Scientist: The target is the flagellar protein FlhE from Yersinia, with this sequence: MLTCLSRRVLVGLFSIGILPLNAMASGSWVADDIGITQSVRGVAISAKPLQSPVALAQDNARIVSISWRYQLMSAAPDGLQVKLCTPTRCMPLEGGSGLSRGLAGEAAATQLTFIYFIAGKGRVNPPLQVINHQVIVNYR

The starting design is a minibinder of 92 residues: SEEKRQEIYNVIFEVLFELRKKGFEKEAREIYEIWKIIIANPGKYKKQFEKMYKILKKLKDPKEKDEELKKMAKLIKKAGKEFKEEMKRENQ

The predicted pose of the binder on its target:
Amino acid sequence: MLTCLSRRVLVGLFSIGILPLNAMASGSWVADDIGITQSVRGVAISAKPLQSPVALAQDNARIVSISWRYQLMSAAPDGLQVKLCTPTRCMPLEGGSGLSRGLAGEAAATQLTFIYFIAGKGRVNPPLQVINHQVIVNYR
Amino acid sequence: SEEKRQEIYNVIFEVLFELRKKGFEKEAREIYEIWKIIIANPGKYKKQFEKMYKILKKLKDPKEKDEELKKMAKLIKKAGKEFKEEMKRENQ
Repeated sequence: MLTCLSRRVLVGLFSIGILPLNAMASGSWVADDIGITQSVRGVAISAKPLQSPVALAQDNARIVSISWRYQLMSAAPDGLQVKLCTPTRCMPLEGGSGLSRGLAGEAAATQLTFIYFIAGKGRVNPPLQVINHQVIVNYR
Repeated sequence: SEEKRQEIYNVIFEVLFELRKKGFEKEAREIYEIWKIIIANPGKYKKQFEKMYKILKKLKDPKEKDEELKKMAKLIKKAGKEFKEEMKRENQ
């Protein structure tokens, strides 16, 4: 690095490799928990929030994408709607698993909450029983 | 087979959710952690099913009918026997 002021290298470093690329190194964390049980329609239920089991190296890390899944004991009831939320916003989940950028830009150290809702009125038979749910949070 | 294992796991979760319904949240979470050990390392199944059985056998609630708790313990004991047979088939 000697001259460290090489015009092309400096432009490359300041636009791409200006050590900030090292400060934005990719990482991920994983969390899971037992899901919920819901026997009635029309009432949303929030699961216990998930968060990183370890402290993140970077205070300013931001979510890039989330790989998520939830597993049910039986077939999904008609009208099931599932969301994954930070304290500030939610993204809808389509199906029992997926990869989404819907929470990109949120703080990587945030808590994530699965919220389950079954449209309509009355009881659900059999009840919605979520075996578990998991997130893999990819961050930068 | 993975299908047969999943059938056995569903029995564990039926018991787990009945425990939560009855207010035994601590025991349900213990069973959840035991199940995670089984799926990560199926060969350790024998000790883990014994742990689940012991958790259920120790439960006593003077306001709860012992019959339901006995049924749960029997279900876990049967699930352990079925898992043993499945491990034998898979180790051919």

How does it sit on the target?

Colleague: The structures and binding outcomes here are all computed, not measured. Two binder helices lie against a site made mostly of strands. On helix 1, Phe13, Glu14 and Phe17 gather around the target's Met73, and both rings also reach its Ile131. Leu16 and Arg20 rest on the target's Ile34. On helix 2, Arg29 and Lys36 form salt bridges with the target's Asp33 and Asp32 respectively, while Tyr32 hydrogen-bonds to that same Asp32.

Scientist: What does mutating the binder's phenylalanine 17 to valine do?

Colleague: It gives a poorer predicted binder. The ring lies against the target's Met73, Gln129 and Ile131, a patch that valine is probably too short to span. The variant cannot be placed reliably, and the starting design remains the incumbent, the best so far.

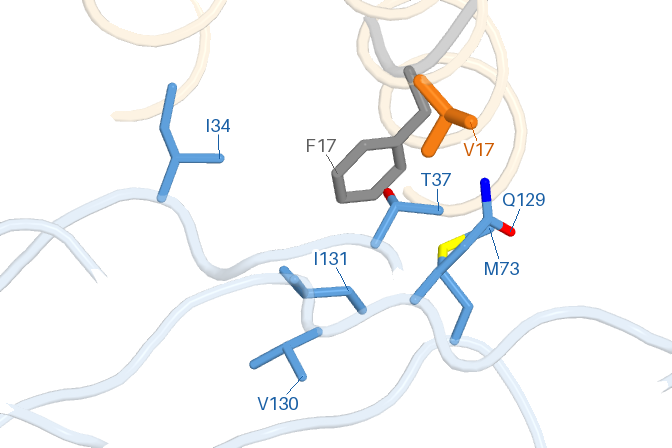
Phenylalanine 17 to valine, with the old side chain gray, the new one orange, and target residues including Met73, Gln129 and Ile131 blue. Each close-up shows one of several predicted models, with close polar atoms joined by dashes; a bond that most other predictions lack is treated as absent in the text.

Scientist: And alanine 28 to phenylalanine, on helix 2?

Colleague: Predicted affinity is lower. Alanine only grazes the target's Ile34. There may be no room for a ring there, though the variant yields no dependable structure to confirm that.

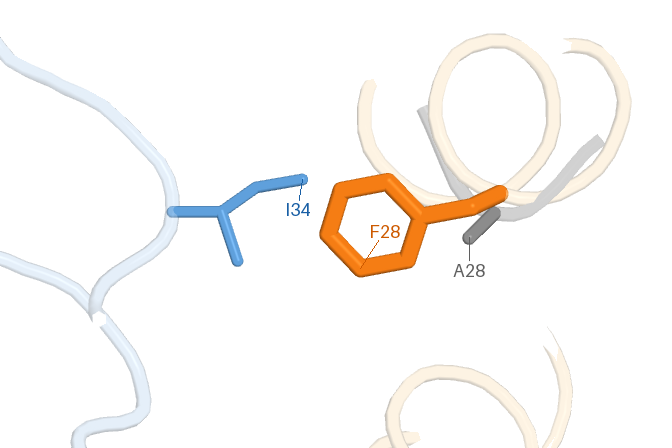
Alanine 28 to phenylalanine, beside the target's Ile34.

Scientist: How about phenylalanine 17 to asparagine?

Colleague: That is inferior by the score. Its position on the target is uncertain, but a short polar amide is plausibly a poor substitute for a ring against the target's nonpolar Met73 and Ile131.

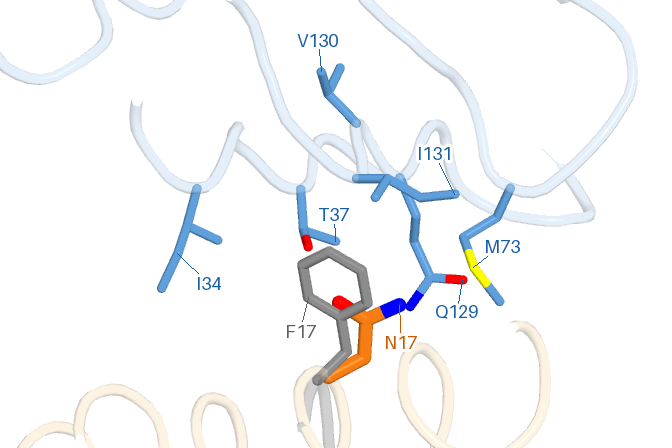
Phenylalanine 17 to asparagine, near the target's Met73, Gln129 and Ile131.

Scientist: What happens with phenylalanine 13 to tryptophan?

Colleague: The mutation is predicted to destabilize the complex. Phenylalanine nestles against the target's Met73 and Ile131. Tryptophan is also aromatic, so its extra bulk may be the trouble, but no clear binding arrangement emerges.

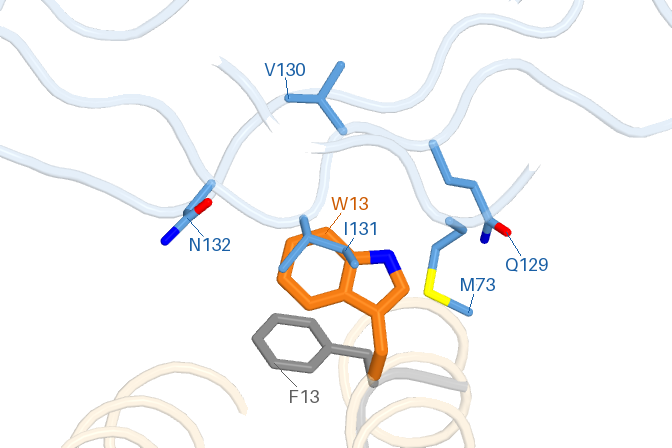
Phenylalanine 13 to tryptophan, by the target's Met73 and Ile131.

Scientist: This step pairs glutamate 14 to asparagine with phenylalanine 17 to glutamine. How does it fare?

Colleague: It is a far better predicted binder and becomes the incumbent. Both positions let go of the target's Met73, and the binder shifts. Gln17 hydrogen-bonds to the backbone of the target's Gly35, while Asn14 brushes its Gln129. The binder's Asn10 gains a hydrogen bond to that Gln129, and Phe13 gains contact with the target's Ile34 and Thr37. Arg20 loses its own bond to Gly35, and Arg29 leaves the target's Ile34 and like-charged Lys48. Glutamine may reach a backbone partner that the shorter asparagine cannot, but the two mutations share the credit.

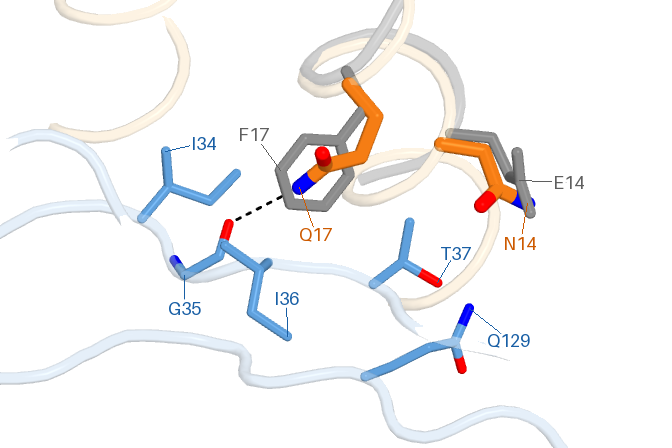
Glutamate 14 to asparagine and phenylalanine 17 to glutamine, with the target's Gly35, Thr37 and Gln129.

Scientist: From there, what about phenylalanine 13 to histidine with glutamine 17 to methionine?

Colleague: The pair is inferior by the score. His13 keeps contact with the target's Ile34 and Met73 and bonds to the backbone of its Val130. Met17, however, only skims the target strand from Ile34 to Thr37, without the Gly35 hydrogen bond. That loss may outweigh what histidine adds.

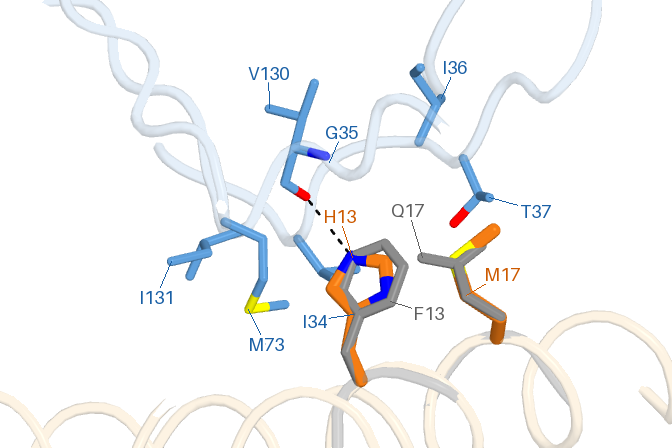
Phenylalanine 13 to histidine and glutamine 17 to methionine, with the target's Gly35, Met73 and Val130.

Scientist: And glutamine 17 to tryptophan, together with arginine 20 to tyrosine?

Colleague: Predicted affinity is much lower. In the incumbent, Gln17 bonds to the target's Gly35 and Arg20 forms a salt bridge with its Asp33. The variant has no trustworthy placement, perhaps because two bulky rings supply neither the amide nor the charge.

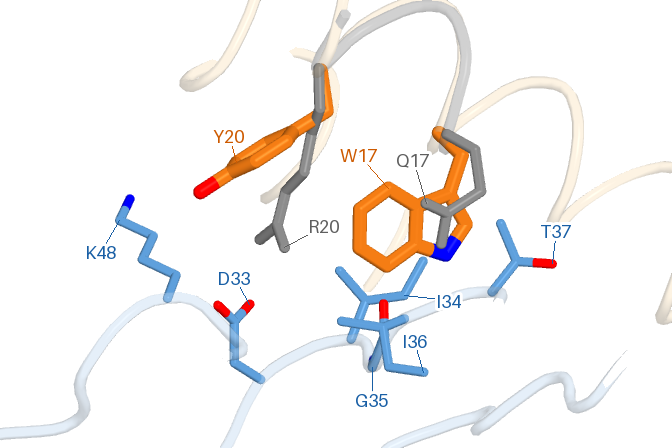
Glutamine 17 to tryptophan and arginine 20 to tyrosine, near the target's Asp33 and Gly35.

Scientist: What of phenylalanine 13 to methionine plus tyrosine 32 to tryptophan?

Colleague: They are predicted to destabilize the complex greatly, and the new contacts are uncertain. Phe13 covers the target's Ile34, Thr37, Met73 and Gln129, while Tyr32 lies across its Asp32, Asp33, Ile34 and Asn132. Tryptophan lacks tyrosine's hydroxyl and may forfeit the hydrogen bond to Asp32, though either mutation could be responsible.

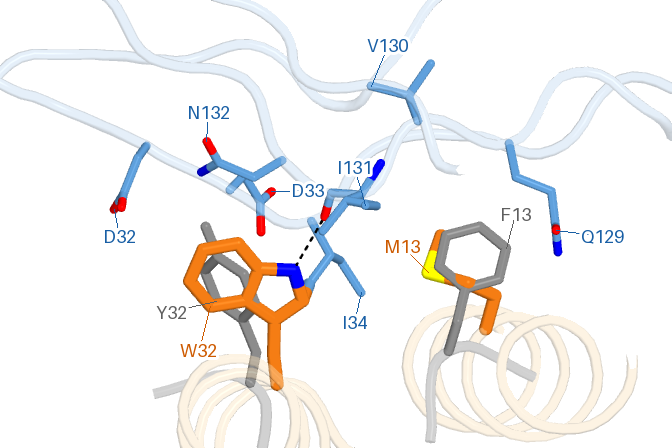
Phenylalanine 13 to methionine and tyrosine 32 to tryptophan, with the target's Asp32, Ile34 and Asn132.

Scientist: Suppose the mutations are phenylalanine 13 to valine and arginine 20 to histidine?

Colleague: That makes a much poorer predicted binder, with no settled position on the target. Valine offers less surface than the ring, and histidine, short and mostly neutral, is unlikely to preserve arginine's salt bridge with the target's Asp33.

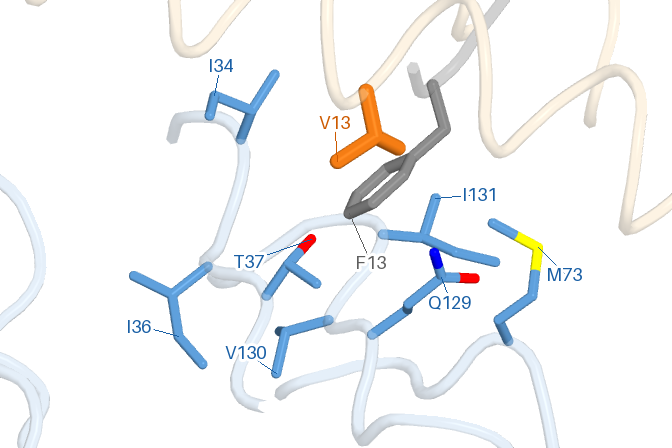
Phenylalanine 13 to valine, among the target's Ile34, Thr37, Met73 and Gln129.

Scientist: How does asparagine 10 to lysine go with phenylalanine 13 to leucine?

Colleague: Predicted affinity is much higher, and both mutations are carried forward. Position 10 trades its hydrogen bond with the target's Gln129 for contact with its Met73, which suits lysine's long hydrocarbon stem. Leu13 keeps only Met73 of the ring's partners, and the binder's Tyr9 joins them there. Asn14 now bonds to the target's Gln129, and Gln17 adds a bond to its Thr37. The gain may come from helix 1 seating better as a whole.

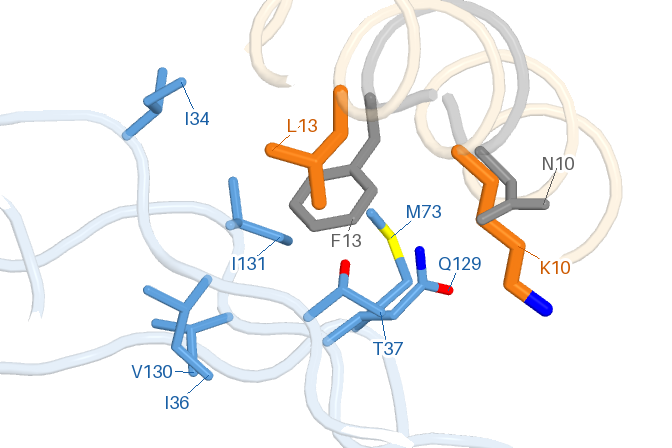
Asparagine 10 to lysine and phenylalanine 13 to leucine, with the target's Thr37, Met73 and Gln129.

Scientist: What does isoleucine 39 to leucine do, on helix 2?

Colleague: It is superior by the score and becomes the incumbent. Isoleucine lightly brushes the target's Ile131, and leucine is just as faintly in touch with its Ile131 and Asn132, so the contacts don't explain the gain. Leucine's greater preference for helices might contribute.

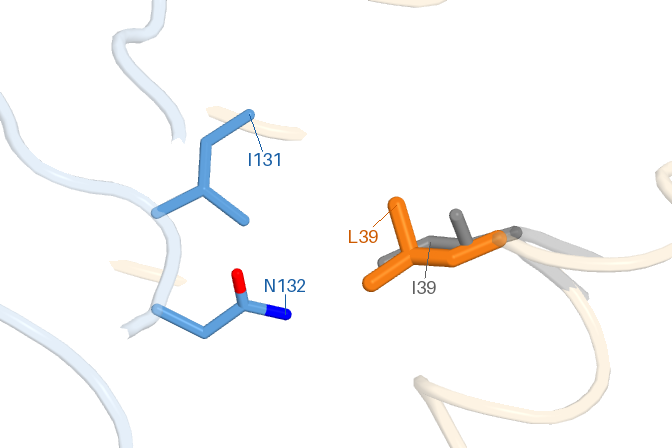
Isoleucine 39 to leucine, beside the target's Ile131 and Asn132.

Scientist: And glutamate 25 to histidine with glutamate 33 to isoleucine?

Colleague: The result is a far poorer predicted binder. The glutamates sit near like charges, the target's Asp33 and Asp32 respectively, but Glu25 also forms a salt bridge with its Lys48. Neither replacement holds a steady contact, and the binder's Arg29 loses its bonds to both aspartates. New contacts from Lys10 and Leu13 apparently cannot make up for the disrupted charge network.

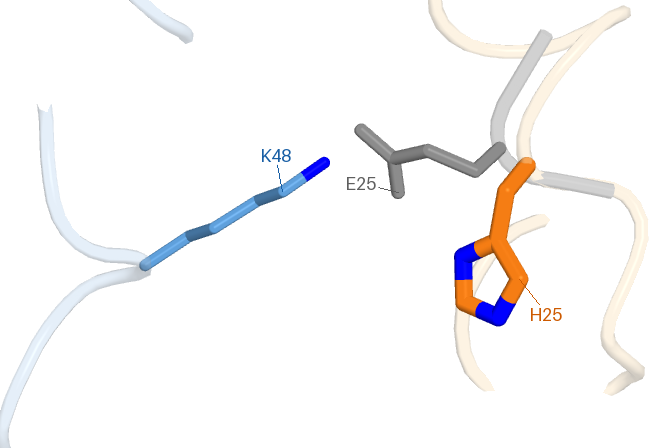
Glutamate 25 to histidine, next to the target's Lys48.

Scientist: What about tryptophan 35 to lysine?

Colleague: By the score, it is far inferior. Tryptophan lays its broad ring on the target's Ile131. A flexible, charged lysine probably covers that nonpolar side chain poorly, though the variant's arrangement is unresolved.

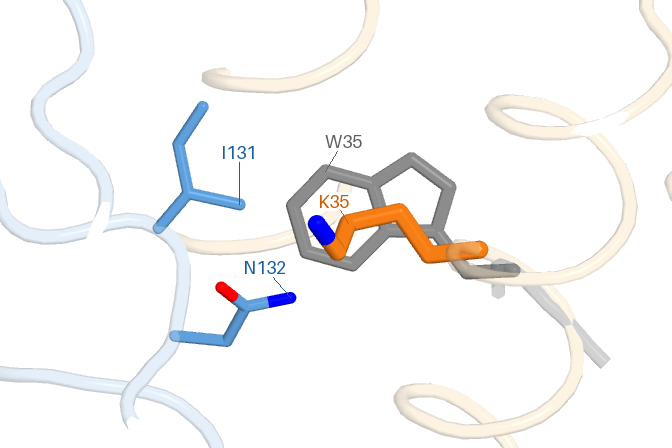
Tryptophan 35 to lysine, by the target's Ile131 and Asn132.

Scientist: How does glutamine 17 to threonine fare on its own?

Colleague: It lowers predicted affinity. Glutamine hydrogen-bonds to the target's Gly35 backbone and Thr37, whereas threonine merely grazes its Ile34, which Leu13 now also contacts. Threonine can form hydrogen bonds too, so this step suggests that reach matters along with polarity.

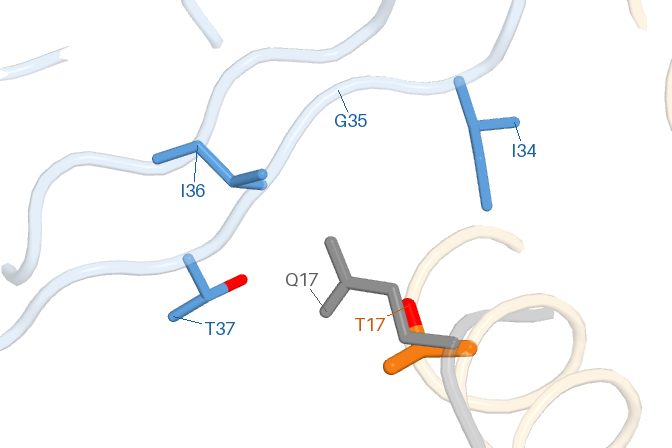
Glutamine 17 to threonine, along the target's Ile34, Gly35 and Thr37.

Scientist: What follows from arginine 20 to phenylalanine and arginine 29 to serine?

Colleague: Together they are predicted to destabilize the complex severely. Both arginines form salt bridges with the target's Asp33, and Arg29 also engages the side chain and backbone of its Asp32. The variant cannot be positioned with confidence, but neutral replacements would give up those charge pairs.

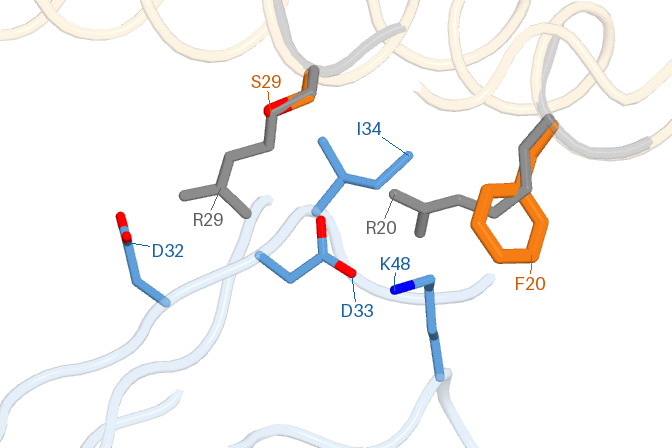
Arginine 20 to phenylalanine and arginine 29 to serine, near the target's Asp32, Asp33 and Ile34.

Scientist: And arginine 20 to isoleucine, combined with leucine 39 to tyrosine?

Colleague: Predicted affinity is far lower. Ile20 still rests on the target's Ile34 but cannot pair with its Asp33, and Tyr39 finds no lasting partner. Leu13 gains the target's Ile131, but Tyr9 leaves its Met73, and Arg29 loses the backbone bond to its Asp32 and approaches its like-charged Lys48. The lost salt bridge is a plausible cause, though this step doesn't isolate it.

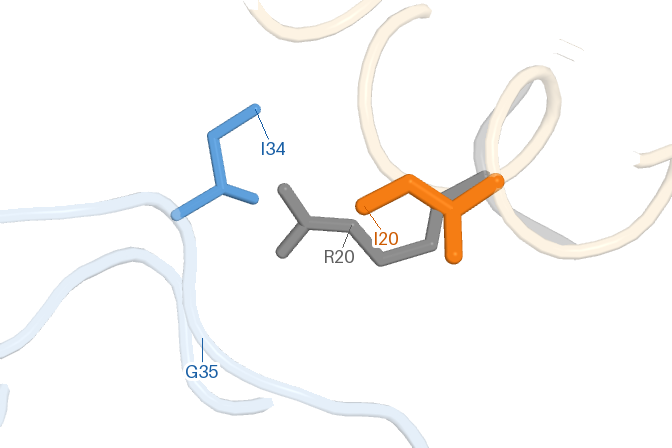
Arginine 20 to isoleucine, beside the target's Ile34 and Gly35.

Scientist: What comes of glutamate 25 to phenylalanine with tyrosine 32 to methionine?

Colleague: The variant is a much poorer predicted binder, and where it sits is unclear. Glu25 pairs with the target's Lys48, while Tyr32 hydrogen-bonds to its Asp32 and Asn132 and covers its Asp33 and Ile34. Nonpolar replacements lack both the charge and the hydroxyl, and either loss could matter.

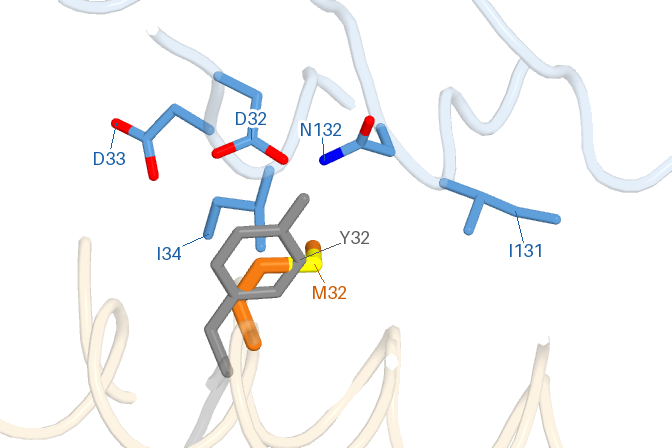
Tyrosine 32 to methionine, among the target's Asp32, Asp33, Ile34 and Asn132.

Scientist: What is the effect of leucine 13 to phenylalanine with asparagine 14 to glutamate?

Colleague: The variant is inferior to the incumbent by the score. Phe13 touches more than leucine does, adding the target's Thr37, Gln129, Val130 and Ile131. Yet position 14 loses its hydrogen bond to Gln129, Gln17 loses its bond to Thr37, and Tyr9 comes off the target's Met73. Broader packing seems not to repay those losses.

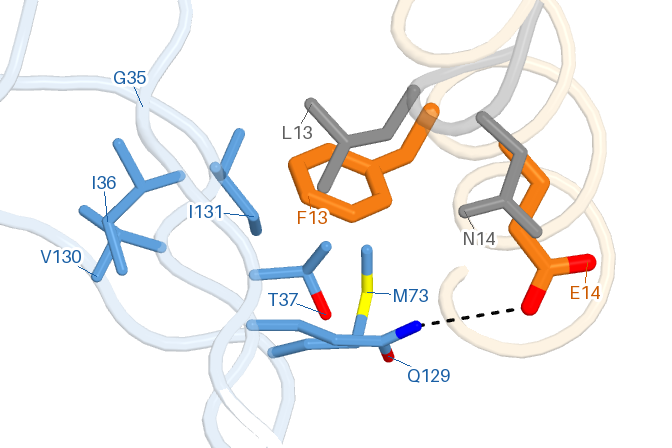
Leucine 13 to phenylalanine and asparagine 14 to glutamate, with the target's Thr37, Met73 and Gln129.

Scientist: And lysine 10 to aspartate?

Colleague: Predicted affinity is far lower. Lysine lies against the target's Met73, and aspartate, with almost no hydrocarbon stem, would bring a charge toward that nonpolar side chain instead. That is a plausible cause, though the variant gives no reliable structure.

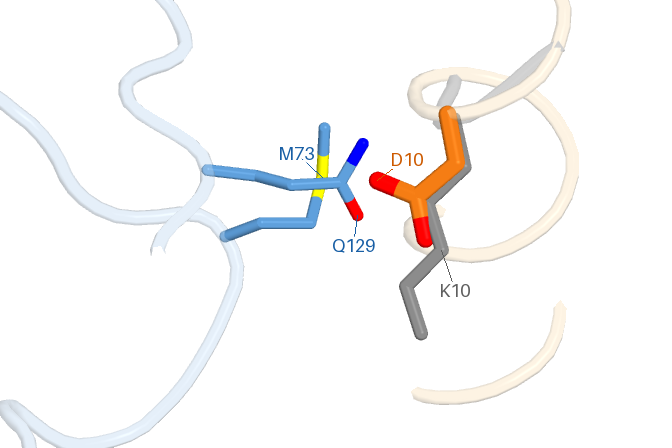
Lysine 10 to aspartate, near the target's Met73 and Gln129.

Scientist: Which design ranks highest overall?

Colleague: The one carrying Lys10, Leu13, Asn14, Gln17 and Leu39. It is a far better predicted binder than the start, and its interface is modelled with confidence. Its sequence is: SEEKRQEIYKVILNVLQELRKKGFEKEAREIYEIWKIILANPGKYKKQFEKMYKILKKLKDPKEKDEELKKMAKLIKKAGKEFKEEMKRENQ

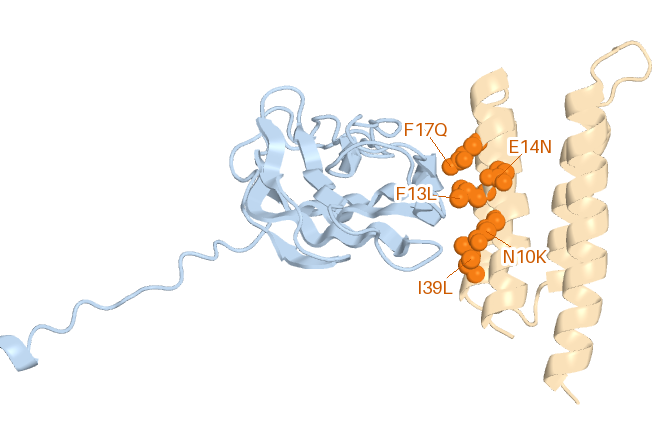
The whole final complex, with the target pale blue, the binder pale orange, and the side chains that differ from the start as orange spheres.

Scientist: So what does this target want from a binder?

Colleague: On helix 1, the predictions favor hydrocarbon surface from Tyr9, Lys10 and Leu13 around the target's Met73, and from Leu16 on its Ile34. They also favor amides of suitable length: Asn14 for the target's Gln129, and Gln17 for its Gly35 backbone and Thr37.

The target's Asp32 and Asp33 appear best served by long, positive side chains at binder positions 20, 29 and 36, and its Lys48 by a glutamate at 25. Helix 2 also contributes two favored rings, Tyr32 bonding to the target's Asp32 and Asn132, and Tryptophan 35 covering its Ile131, with leucine preferred nearby at 39.

The predictions disfavor extra bulk at binder positions 13 and 28, short side chains at 17, aspartate at 10 and lysine at 35. Every step that replaces Arg20, Glu25, Arg29 or Tyr32 ranks far lower, although each involves a second mutation, so their individual contributions remain uncertain.